Designing a minibinder against a Leptospira FR47-like protein

The target is an FR47-like protein from Leptospira, and the sequence used here may be one domain of it.

Target sequence: MKFTIEKVTDKNLDTLVSLFGEYRKFYEKAPQPENEKQFIGERYKKQDSYICVAITESSQVIGFAQCYFTFSSLSMCNVLVLNDLYVNPDYRNMKVGKEIIHHVIEYCRKNDFKGITLETAESNSVARKIYENLGFTKDDSYLHYYLVVS

The starting design is a minibinder of 76 residues: MPEDELRELFEEFKRAYYEAEDGIEAAKAYVEERGLSDDDLYAFLGYVLDQAEENDDPEIEEAAMEIVDDYDLYRP

Folding the sequences together gives this model.
Amino acid sequence: MKFTIEKVTDKNLDTLVSLFGEYRKFYEKAPQPENEKQFIGERYKKQDSYICVAITESSQVIGFAQCYFTFSSLSMCNVLVLNDLYVNPDYRNMKVGKEIIHHVIEYCRKNDFKGITLETAESNSVARKIYENLGFTKDDSYLHYYLVVS
Amino acid sequence: MPEDELRELFEEFKRAYYEAEDGIEAAKAYVEERGLSDDDLYAFLGYVLDQAEENDDPEIEEAAMEIVDDYDLYRP
Repeated sequence: MKFTIEKVTDKNLDTLVSLFGEYRKFYEKAPQPENEKQFIGERYKKQDSYICVAITESSQVIGFAQCYFTFSSLSMCNVLVLNDLYVNPDYRNMKVGKEIIHHVIEYCRKNDFKGITLETAESNSVARKIYENLGFTKDDSYLHYYLVVS
Repeated sequence: MPEDELRELFEEFKRAYYEAEDGIEAAKAYVEERGLSDDDLYAFLGYVLDQAEENDDPEIEEAAMEIVDDYDLYRP
């Protein structure tokens, strides 16, 4: 079975929302179909993220990544945040996840992004090894702080 | 998964790997035979990778990563 990676379009937005729901379920988040649809719809309408999808020849969406745009002030450049990555578990042995990441890397090269950053839990050994094998290096030079403002 | 179960699975995984002529294929077969849920497999492979790093065992690390790739366990 063959697939391609492409930027999300109107035609595959509903299927993407379903995959986003499965992604959130994987992280043990309560299902919120209406909020999930609204969130993805707003990202797409505003074009304030880059979303790509893996699509089979039968037009089935089998994986996606969502990337956010950020900057490095000291390097004065664009940086991409690989924030979401999910592959439908029914599509094993196709290297969909690896191909999605390669696509994101090429997107960065073509659009003058300095690099790609991501965050994963320290306890997530599988993810850490995946990204290290793909050439990511751990950067623990800085502390990460968060304030609840609500 | 309880750590005691992870430890037992890991010892059997290593045994399957090192007792076979084709260790990677034996390790894959062992995992497939267990029928673990995706969540349990993810947790088990994480445990294997932690142990391989702690024990400086690059062969077991490679076997685990072959299974990660086969199951397309690419998640942030």

The site brings together a strand of the target from Leu82 to Val87, a loop carrying Pro89 and Arg92, and a helix that begins with Val96, Gly97 and Lys98. Other target helices supply Tyr23, Phe26 and Tyr27, and the stretch from Ser125 to Tyr131. The binder meets this surface with its third and fourth helices and its C-terminal tail.

Every structure and outcome here is a computer prediction, based on a model's assessment of the interface, and none is measured. Each mutant carries one edit to the binder and is compared with the parent, the best design so far.

What does Val31Ala do, given that this valine in the binder's second helix has no lasting contact with the target?

Result: The edit is predicted to stabilize the complex, and the mutant becomes the parent. Ala31 makes no lasting contact either. Elsewhere, binder Asp72 now rests against target Arg92, and the backbone of binder Arg75 hydrogen-bonds to target Asn124. The benefit may be indirect, since contacts at position 31 do not explain it.

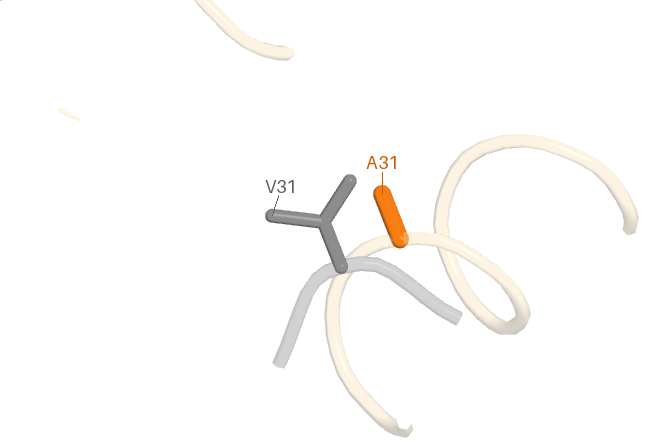
Val31Ala, with the old side chain gray and the new one orange; target residues, blue in close-ups, are too distant to appear here. These views use one predicted model apiece and draw its polar contacts as dashes; some don't hold up in repeat predictions, and the text doesn't count them.

Asp72, in the binder's tail, lies against target Arg92 and Lys95 and hydrogen-bonds to the backbone of target Val96 and Gly97. What happens with Asp72Ala?

Result: This mutant is predicted to destabilize the complex and is set aside. Ala72 touches only target Val87, and the binder shifts its position. A carboxylate suits the free backbone NH groups at the start of a helix, so losing those hydrogen bonds is the likely cost.

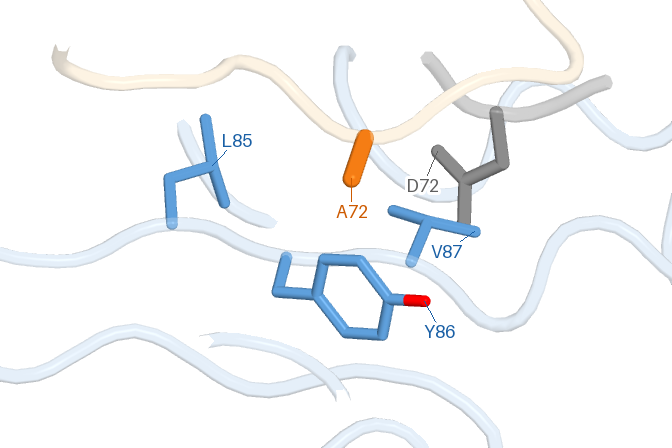
Asp72Ala, with the old binder overlaid on the new pose, beside target Leu85, Tyr86 and Val87.

How does Asp72Ser fare, putting a hydroxyl where the aspartate bonds to target Val96 and Gly97?

Result: The prediction is a destabilized complex, so Asp72 stays. Ser72 contacts target Val87 and keeps the bond to Val96, but not the one to Gly97. A short, neutral side chain probably caps this helix less fully than aspartate does.

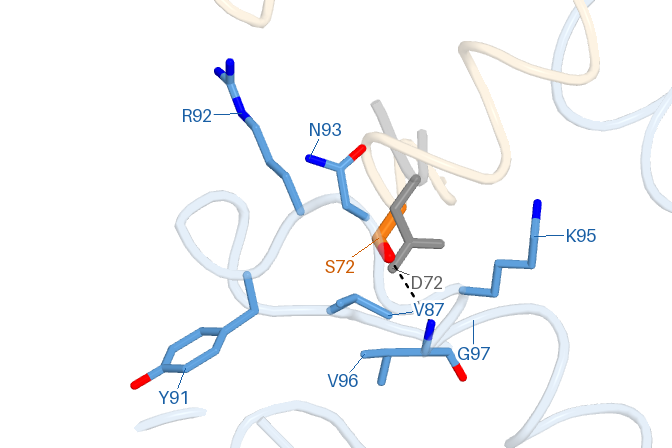
Asp72Ser among target residues including Val87, Lys95, Val96 and Gly97.

Asp70, in the binder's fourth helix, shares a backbone-to-backbone hydrogen bond with target Asn93. What follows from Asp70Ser?

Result: Predicted stability is about the same, and the parent is kept. Ser70 makes the same bond, which may be why the side chain matters little. Binder Tyr74 meanwhile trades its contacts with target Gly97 and Lys98 for packing and a hydrogen bond with target Tyr131.

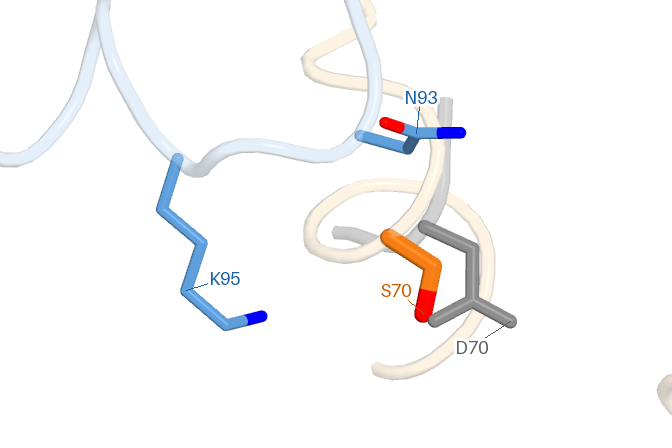
Asp70Ser beside target Asn93 and Lys95.

In the binder's third helix, Asp38 forms a salt bridge with target Arg92. What is the effect of Asp38Pro?

Result: Proline is predicted to stabilize the complex and is carried forward alongside Ala31. Pro38 sits against target Pro89, while binder Glu32 takes over the salt bridge to Arg92. Binder Tyr42 also gains contact with target Phe26, and binder Arg75 with target Tyr86. The advantage plausibly comes from adding nonpolar contact while Arg92 still has a charged partner.

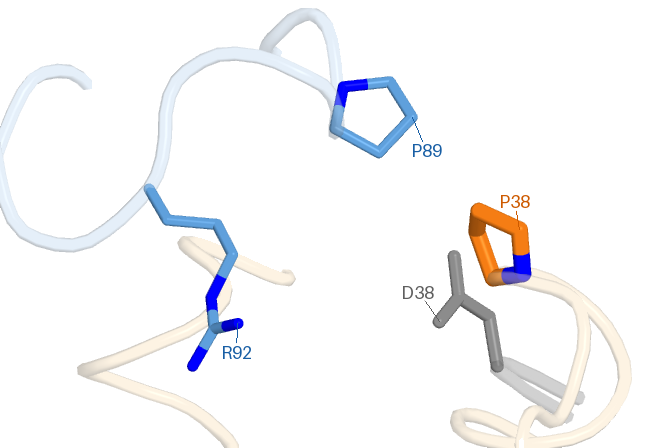
Asp38Pro with target Pro89 and Arg92.

Arg75, in the binder's tail, lies against target Phe26 and Tyr86 and hydrogen-bonds to the backbone of target Val87, while its own backbone bonds to target Tyr131. What does Arg75Ala do?

Result: The edit destabilizes the modelled complex and is dropped. Ala75 only grazes target Leu85, Ala127 and Tyr131. A methyl group seems too small to cover the aromatic rings, and it cannot donate a hydrogen bond.

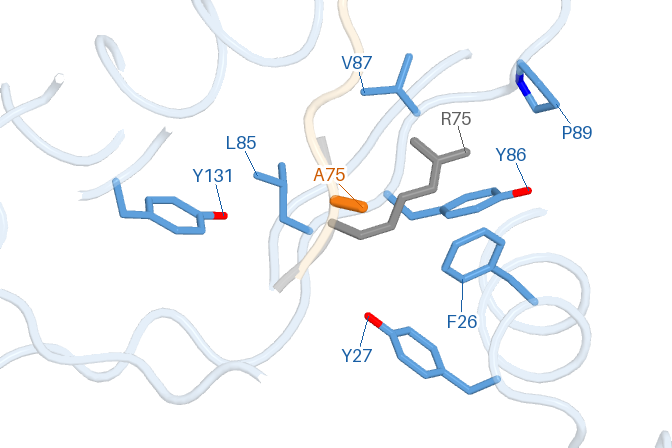
Arg75Ala with target residues including Phe26, Tyr86, Val87 and Tyr131.

Its neighbour in the tail, Tyr74, nestles among target Leu85, Gly97, Lys98 and Ile130. How does the complex respond to Tyr74Gln?

Result: A large destabilization is predicted, and the parent stands. Gln74 contacts target Phe26 instead, while binder Leu73 moves against target Leu85, Ile101 and Ile130. Binder Glu32, Pro38 and Tyr42 lose their respective contacts with target Arg92, Pro89 and Phe26. This mostly nonpolar pocket appears to suit an aromatic ring much better than a polar amide.

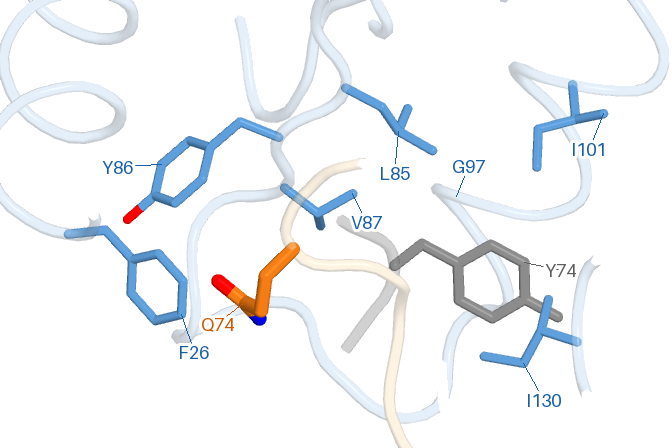
Tyr74Gln with target residues including Phe26, Leu85, Ile101 and Ile130.

What about Tyr74Pro, which replaces the same ring between target Leu85 and Ile130 with a compact, rigid residue?

Result: This edit is predicted to destabilize the complex strongly, so Tyr74 remains. Pro74 also ends up against target Phe26, and binder Leu73 reaches target Ile130. The losses include binder Glu32's salt bridge and the backbone bond from binder Arg75 to target Tyr131. Two very different replacements both leave the pocket, suggesting that tyrosine anchors the tail there.

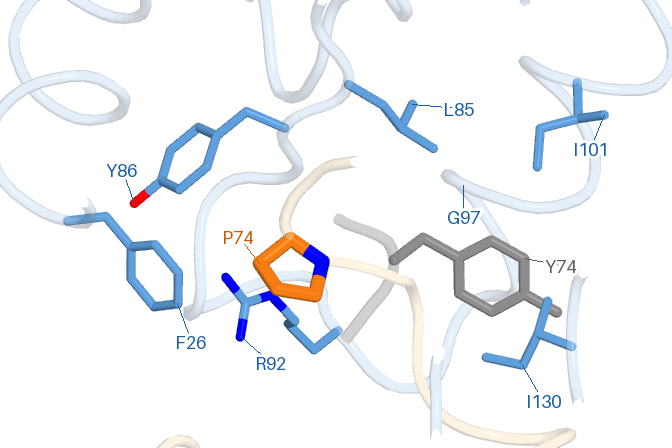
Tyr74Pro with target residues including Phe26, Leu85, Gly97 and Ile130.

What comes of Arg75Gly, at the position that touches target Phe26 and Tyr86 and bonds to Val87 and Tyr131?

Result: The complex is greatly destabilized in the prediction, and the mutant is discarded. Gly75 merely brushes target Leu85, Ala127 and Tyr131. Binder Glu32, Pro38 and Tyr42 also let go of target Arg92, Pro89 and Phe26. Glycine's flexibility may compound the loss of the side chain, which would explain a heavier cost than with alanine.

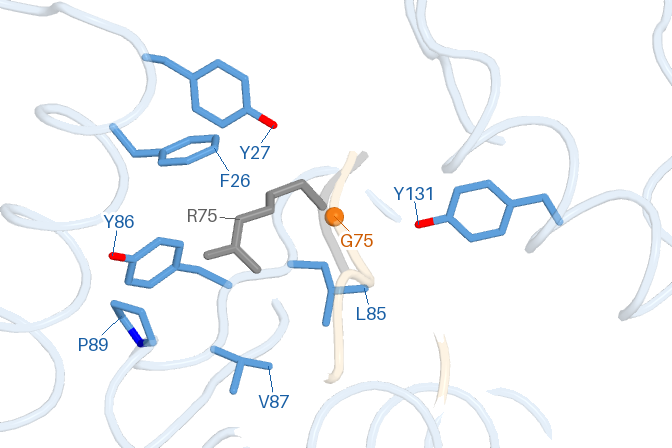
Arg75Gly with target residues including Phe26, Tyr86, Pro89 and Tyr131.

Arg75His offers a ring where arginine lies against target Phe26 and Tyr86. How does it compare?

Result: Histidine is predicted to destabilize the complex, and arginine is retained. His75 keeps both aromatic contacts but lacks the hydrogen bonds to target Val87 and Tyr131. Binder Pro76 also loses its contacts with target Tyr23 and Asn124. Packing alone seems insufficient, so arginine's reach and hydrogen bonding probably count too.

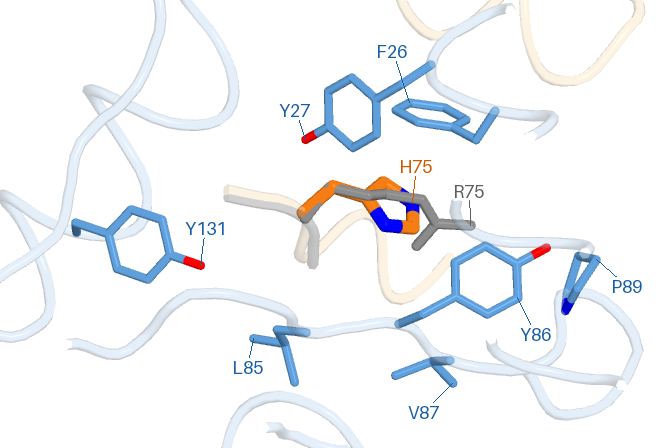
Arg75His with target residues including Phe26, Tyr86 and Val87.

Tyr42, in the binder's third helix, touches target Phe26, Asn124 and Val126 and hydrogen-bonds to Asn124. What does Tyr42Ile change?

Result: It sharply destabilizes the computed complex and is not kept. Ile42 holds only the contact with Phe26. Binder Glu32 loses its salt bridge, and the tail loses contacts with target Tyr131 and Tyr23. Isoleucine is shorter and has no hydroxyl, so it probably cannot span this partly polar patch.

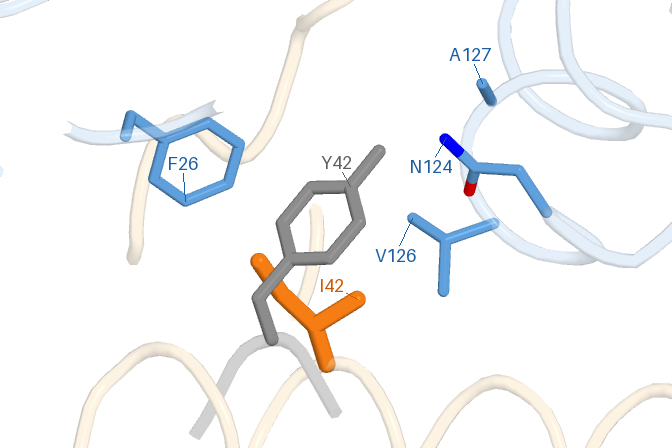
Tyr42Ile with target Phe26, Asn124, Val126 and Ala127.

In the parent carrying Pro38, binder Asp72 rests on target Val87 and Val96 and still bonds to the backbone of Val96 and Gly97. What does Asp72Ala do in this setting?

Result: Once again it is predicted to destabilize the complex, leaving the parent unchanged. Ala72 retains only the contact with Val87. This supports the idea that the aspartate's value lies in its bonds to the start of the target helix.

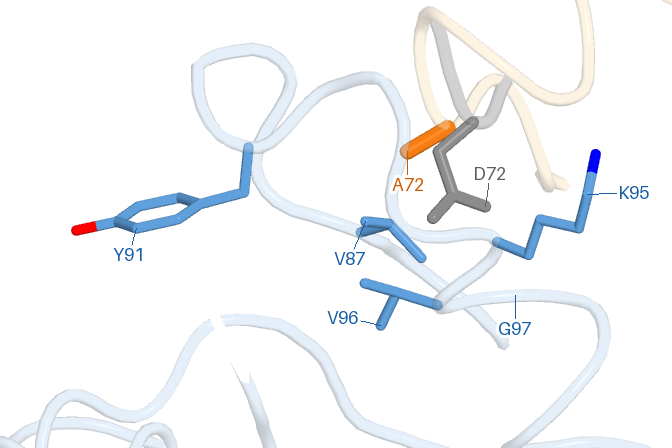
Asp72Ala with target Val87, Tyr91, Lys95, Val96 and Gly97.

The binder's C-terminal residue, Pro76, touches target Tyr23, Tyr27, Asp84 and Leu85, and its backbone bonds to target Tyr27 and Asn124. What happens with Pro76Ile?

Result: The edit is predicted to stabilize the complex greatly, and it joins Ala31 and Pro38 in the parent. Ile76 fits against target Tyr23, Leu82, Asn83, Asp84, Leu85, Leu118 and Tyr131. Its backbone keeps the bond to Tyr27, gives up Asn124 and pairs with the backbone of Leu85. Binder Tyr74 gains a similar backbone pairing with target Val87. Isoleucine likely helps in two ways: its branched side chain fills a largely hydrophobic pocket, and it has the backbone NH that proline lacks for bonding to a strand.

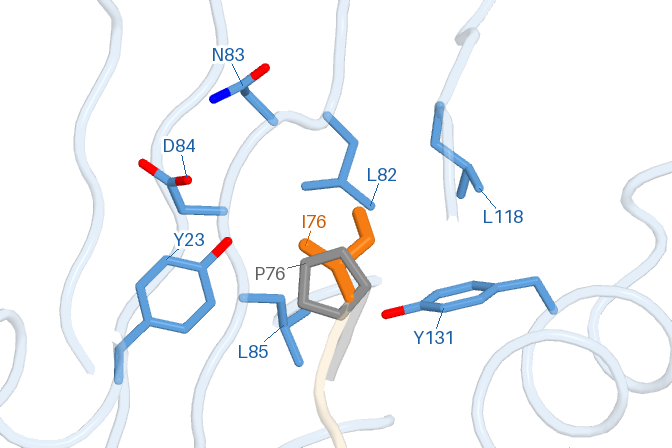
Pro76Ile with target residues including Tyr23, Leu82, Leu85, Leu118 and Tyr131.

Next to Ile76, binder Arg75 still contacts target Phe26 and Tyr86 and bonds to Val87 and Tyr131. How does Arg75Gly fare here?

Result: Severe destabilization is again predicted, and Arg75 stays. Gly75 preserves only the backbone bond to target Tyr131. Binder Glu32 and Tyr71 lose their polar links to target Arg92, and binder Pro38 parts from target Pro89. The better-fitting neighbour apparently cannot make up for the missing arginine.

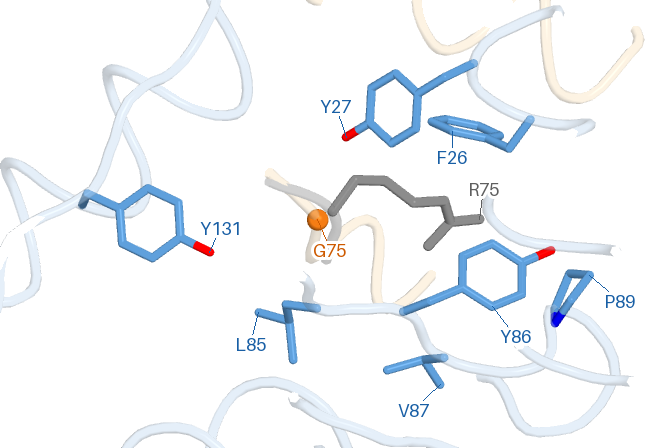
Arg75Gly with target residues including Phe26, Tyr86, Val87 and Tyr131.

Glu61, in the binder's fourth helix, lies along target Lys129 and forms a salt bridge with it. What is the effect of Glu61Thr?

Result: The modelled complex is about as stable as before, and the edit is not adopted. Thr61 scarcely reaches Lys129. The salt bridge may add little, as is common when water competes for the charges.

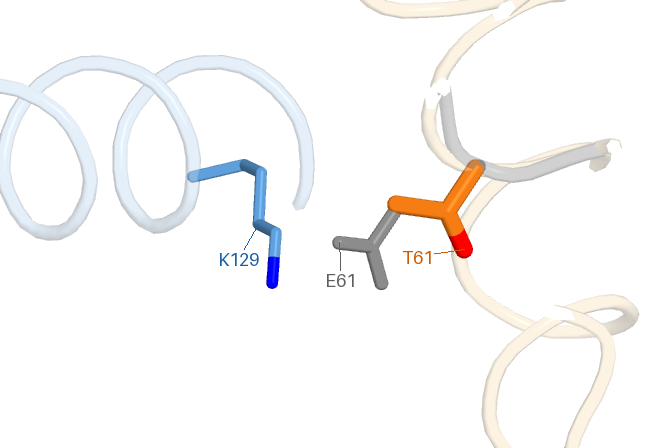
Glu61Thr beside target Lys129.

On the same binder helix, Asp69 makes a salt bridge with target Lys98. What does Asp69Glu do by lengthening the side chain?

Result: Predicted stability hardly moves, so the parent is retained. Glu69 has only a glancing contact with Lys98, and binder Tyr74 loses contact with target Ile101. This salt bridge, too, appears to be dispensable.

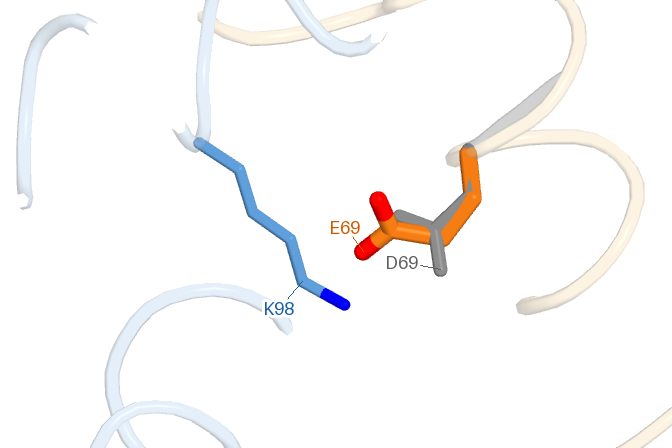
Asp69Glu beside target Lys98.

In the parent, binder Tyr74 sits among target Leu85, Gly97, Lys98, Ile101 and Ile130, with its backbone paired to target Val87. What follows from Tyr74Arg?

Result: Arginine is predicted to destabilize the complex markedly and is rejected. Arg74 lies against target Phe26, the binder shifts, and binder Leu73 meets target Leu85. Binder Pro38 moves from target Pro89 to Arg92, while binder Glu32 loses its salt bridge and binder Tyr42 its contact with Phe26. Like glutamine and proline, arginine seems unable to stand in for the aromatic ring in this pocket.

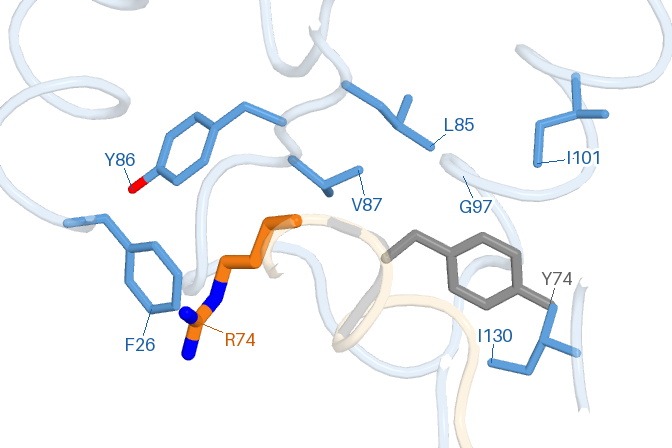
Tyr74Arg with target residues including Phe26, Leu85, Ile101 and Ile130.

The best design overall combines Val31Ala, Asp38Pro and Pro76Ile, and it is predicted to form a far more stable complex than the starting design, with a confidently modelled interface.

Final sequence: MPEDELRELFEEFKRAYYEAEDGIEAAKAYAEERGLSPDDLYAFLGYVLDQAEENDDPEIEEAAMEIVDDYDLYRI

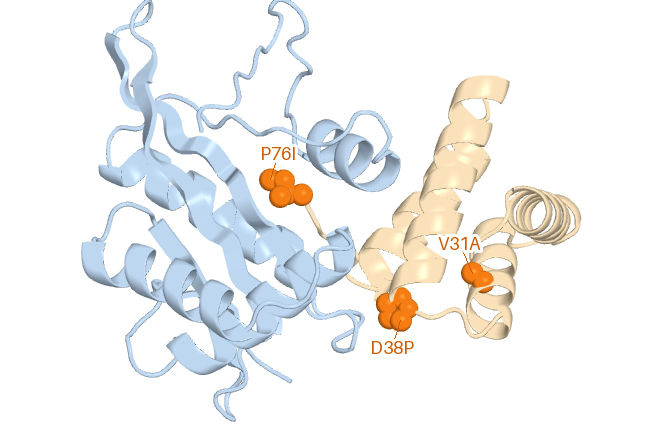
The whole final complex, with the target pale blue, the binder pale orange and the side chains that differ from the start as orange spheres.

What does this target want from a binder? The predictions favor a tail that pairs its backbone with the target strand at Leu85 and Val87 and places specific side chains around it. Binder position 72 does best with aspartate, bonded to the start of the helix at target Val96 and Gly97. Position 74 favors tyrosine's aromatic ring among target Leu85, Ile101 and Ile130. Position 75 favors arginine, which both covers target Phe26 and Tyr86 and bonds to the Val87 backbone. At position 76, isoleucine, with its hydrophobic side chain and free backbone NH, is much preferred to proline.

Away from the tail, the predictions favor tyrosine at binder position 42, reaching from target Phe26 to Asn124, and proline at 38, against target Pro89. Alanine at 31 is also favored, for no evident reason, while the edits tried at 61, 69 and 70 make little difference. The changes to avoid are those with the largest predicted costs: removing the aromatic ring at 74 or 42, and putting glycine at 75. Alanine or serine at 72 and alanine or histidine at 75 carry smaller but clear penalties.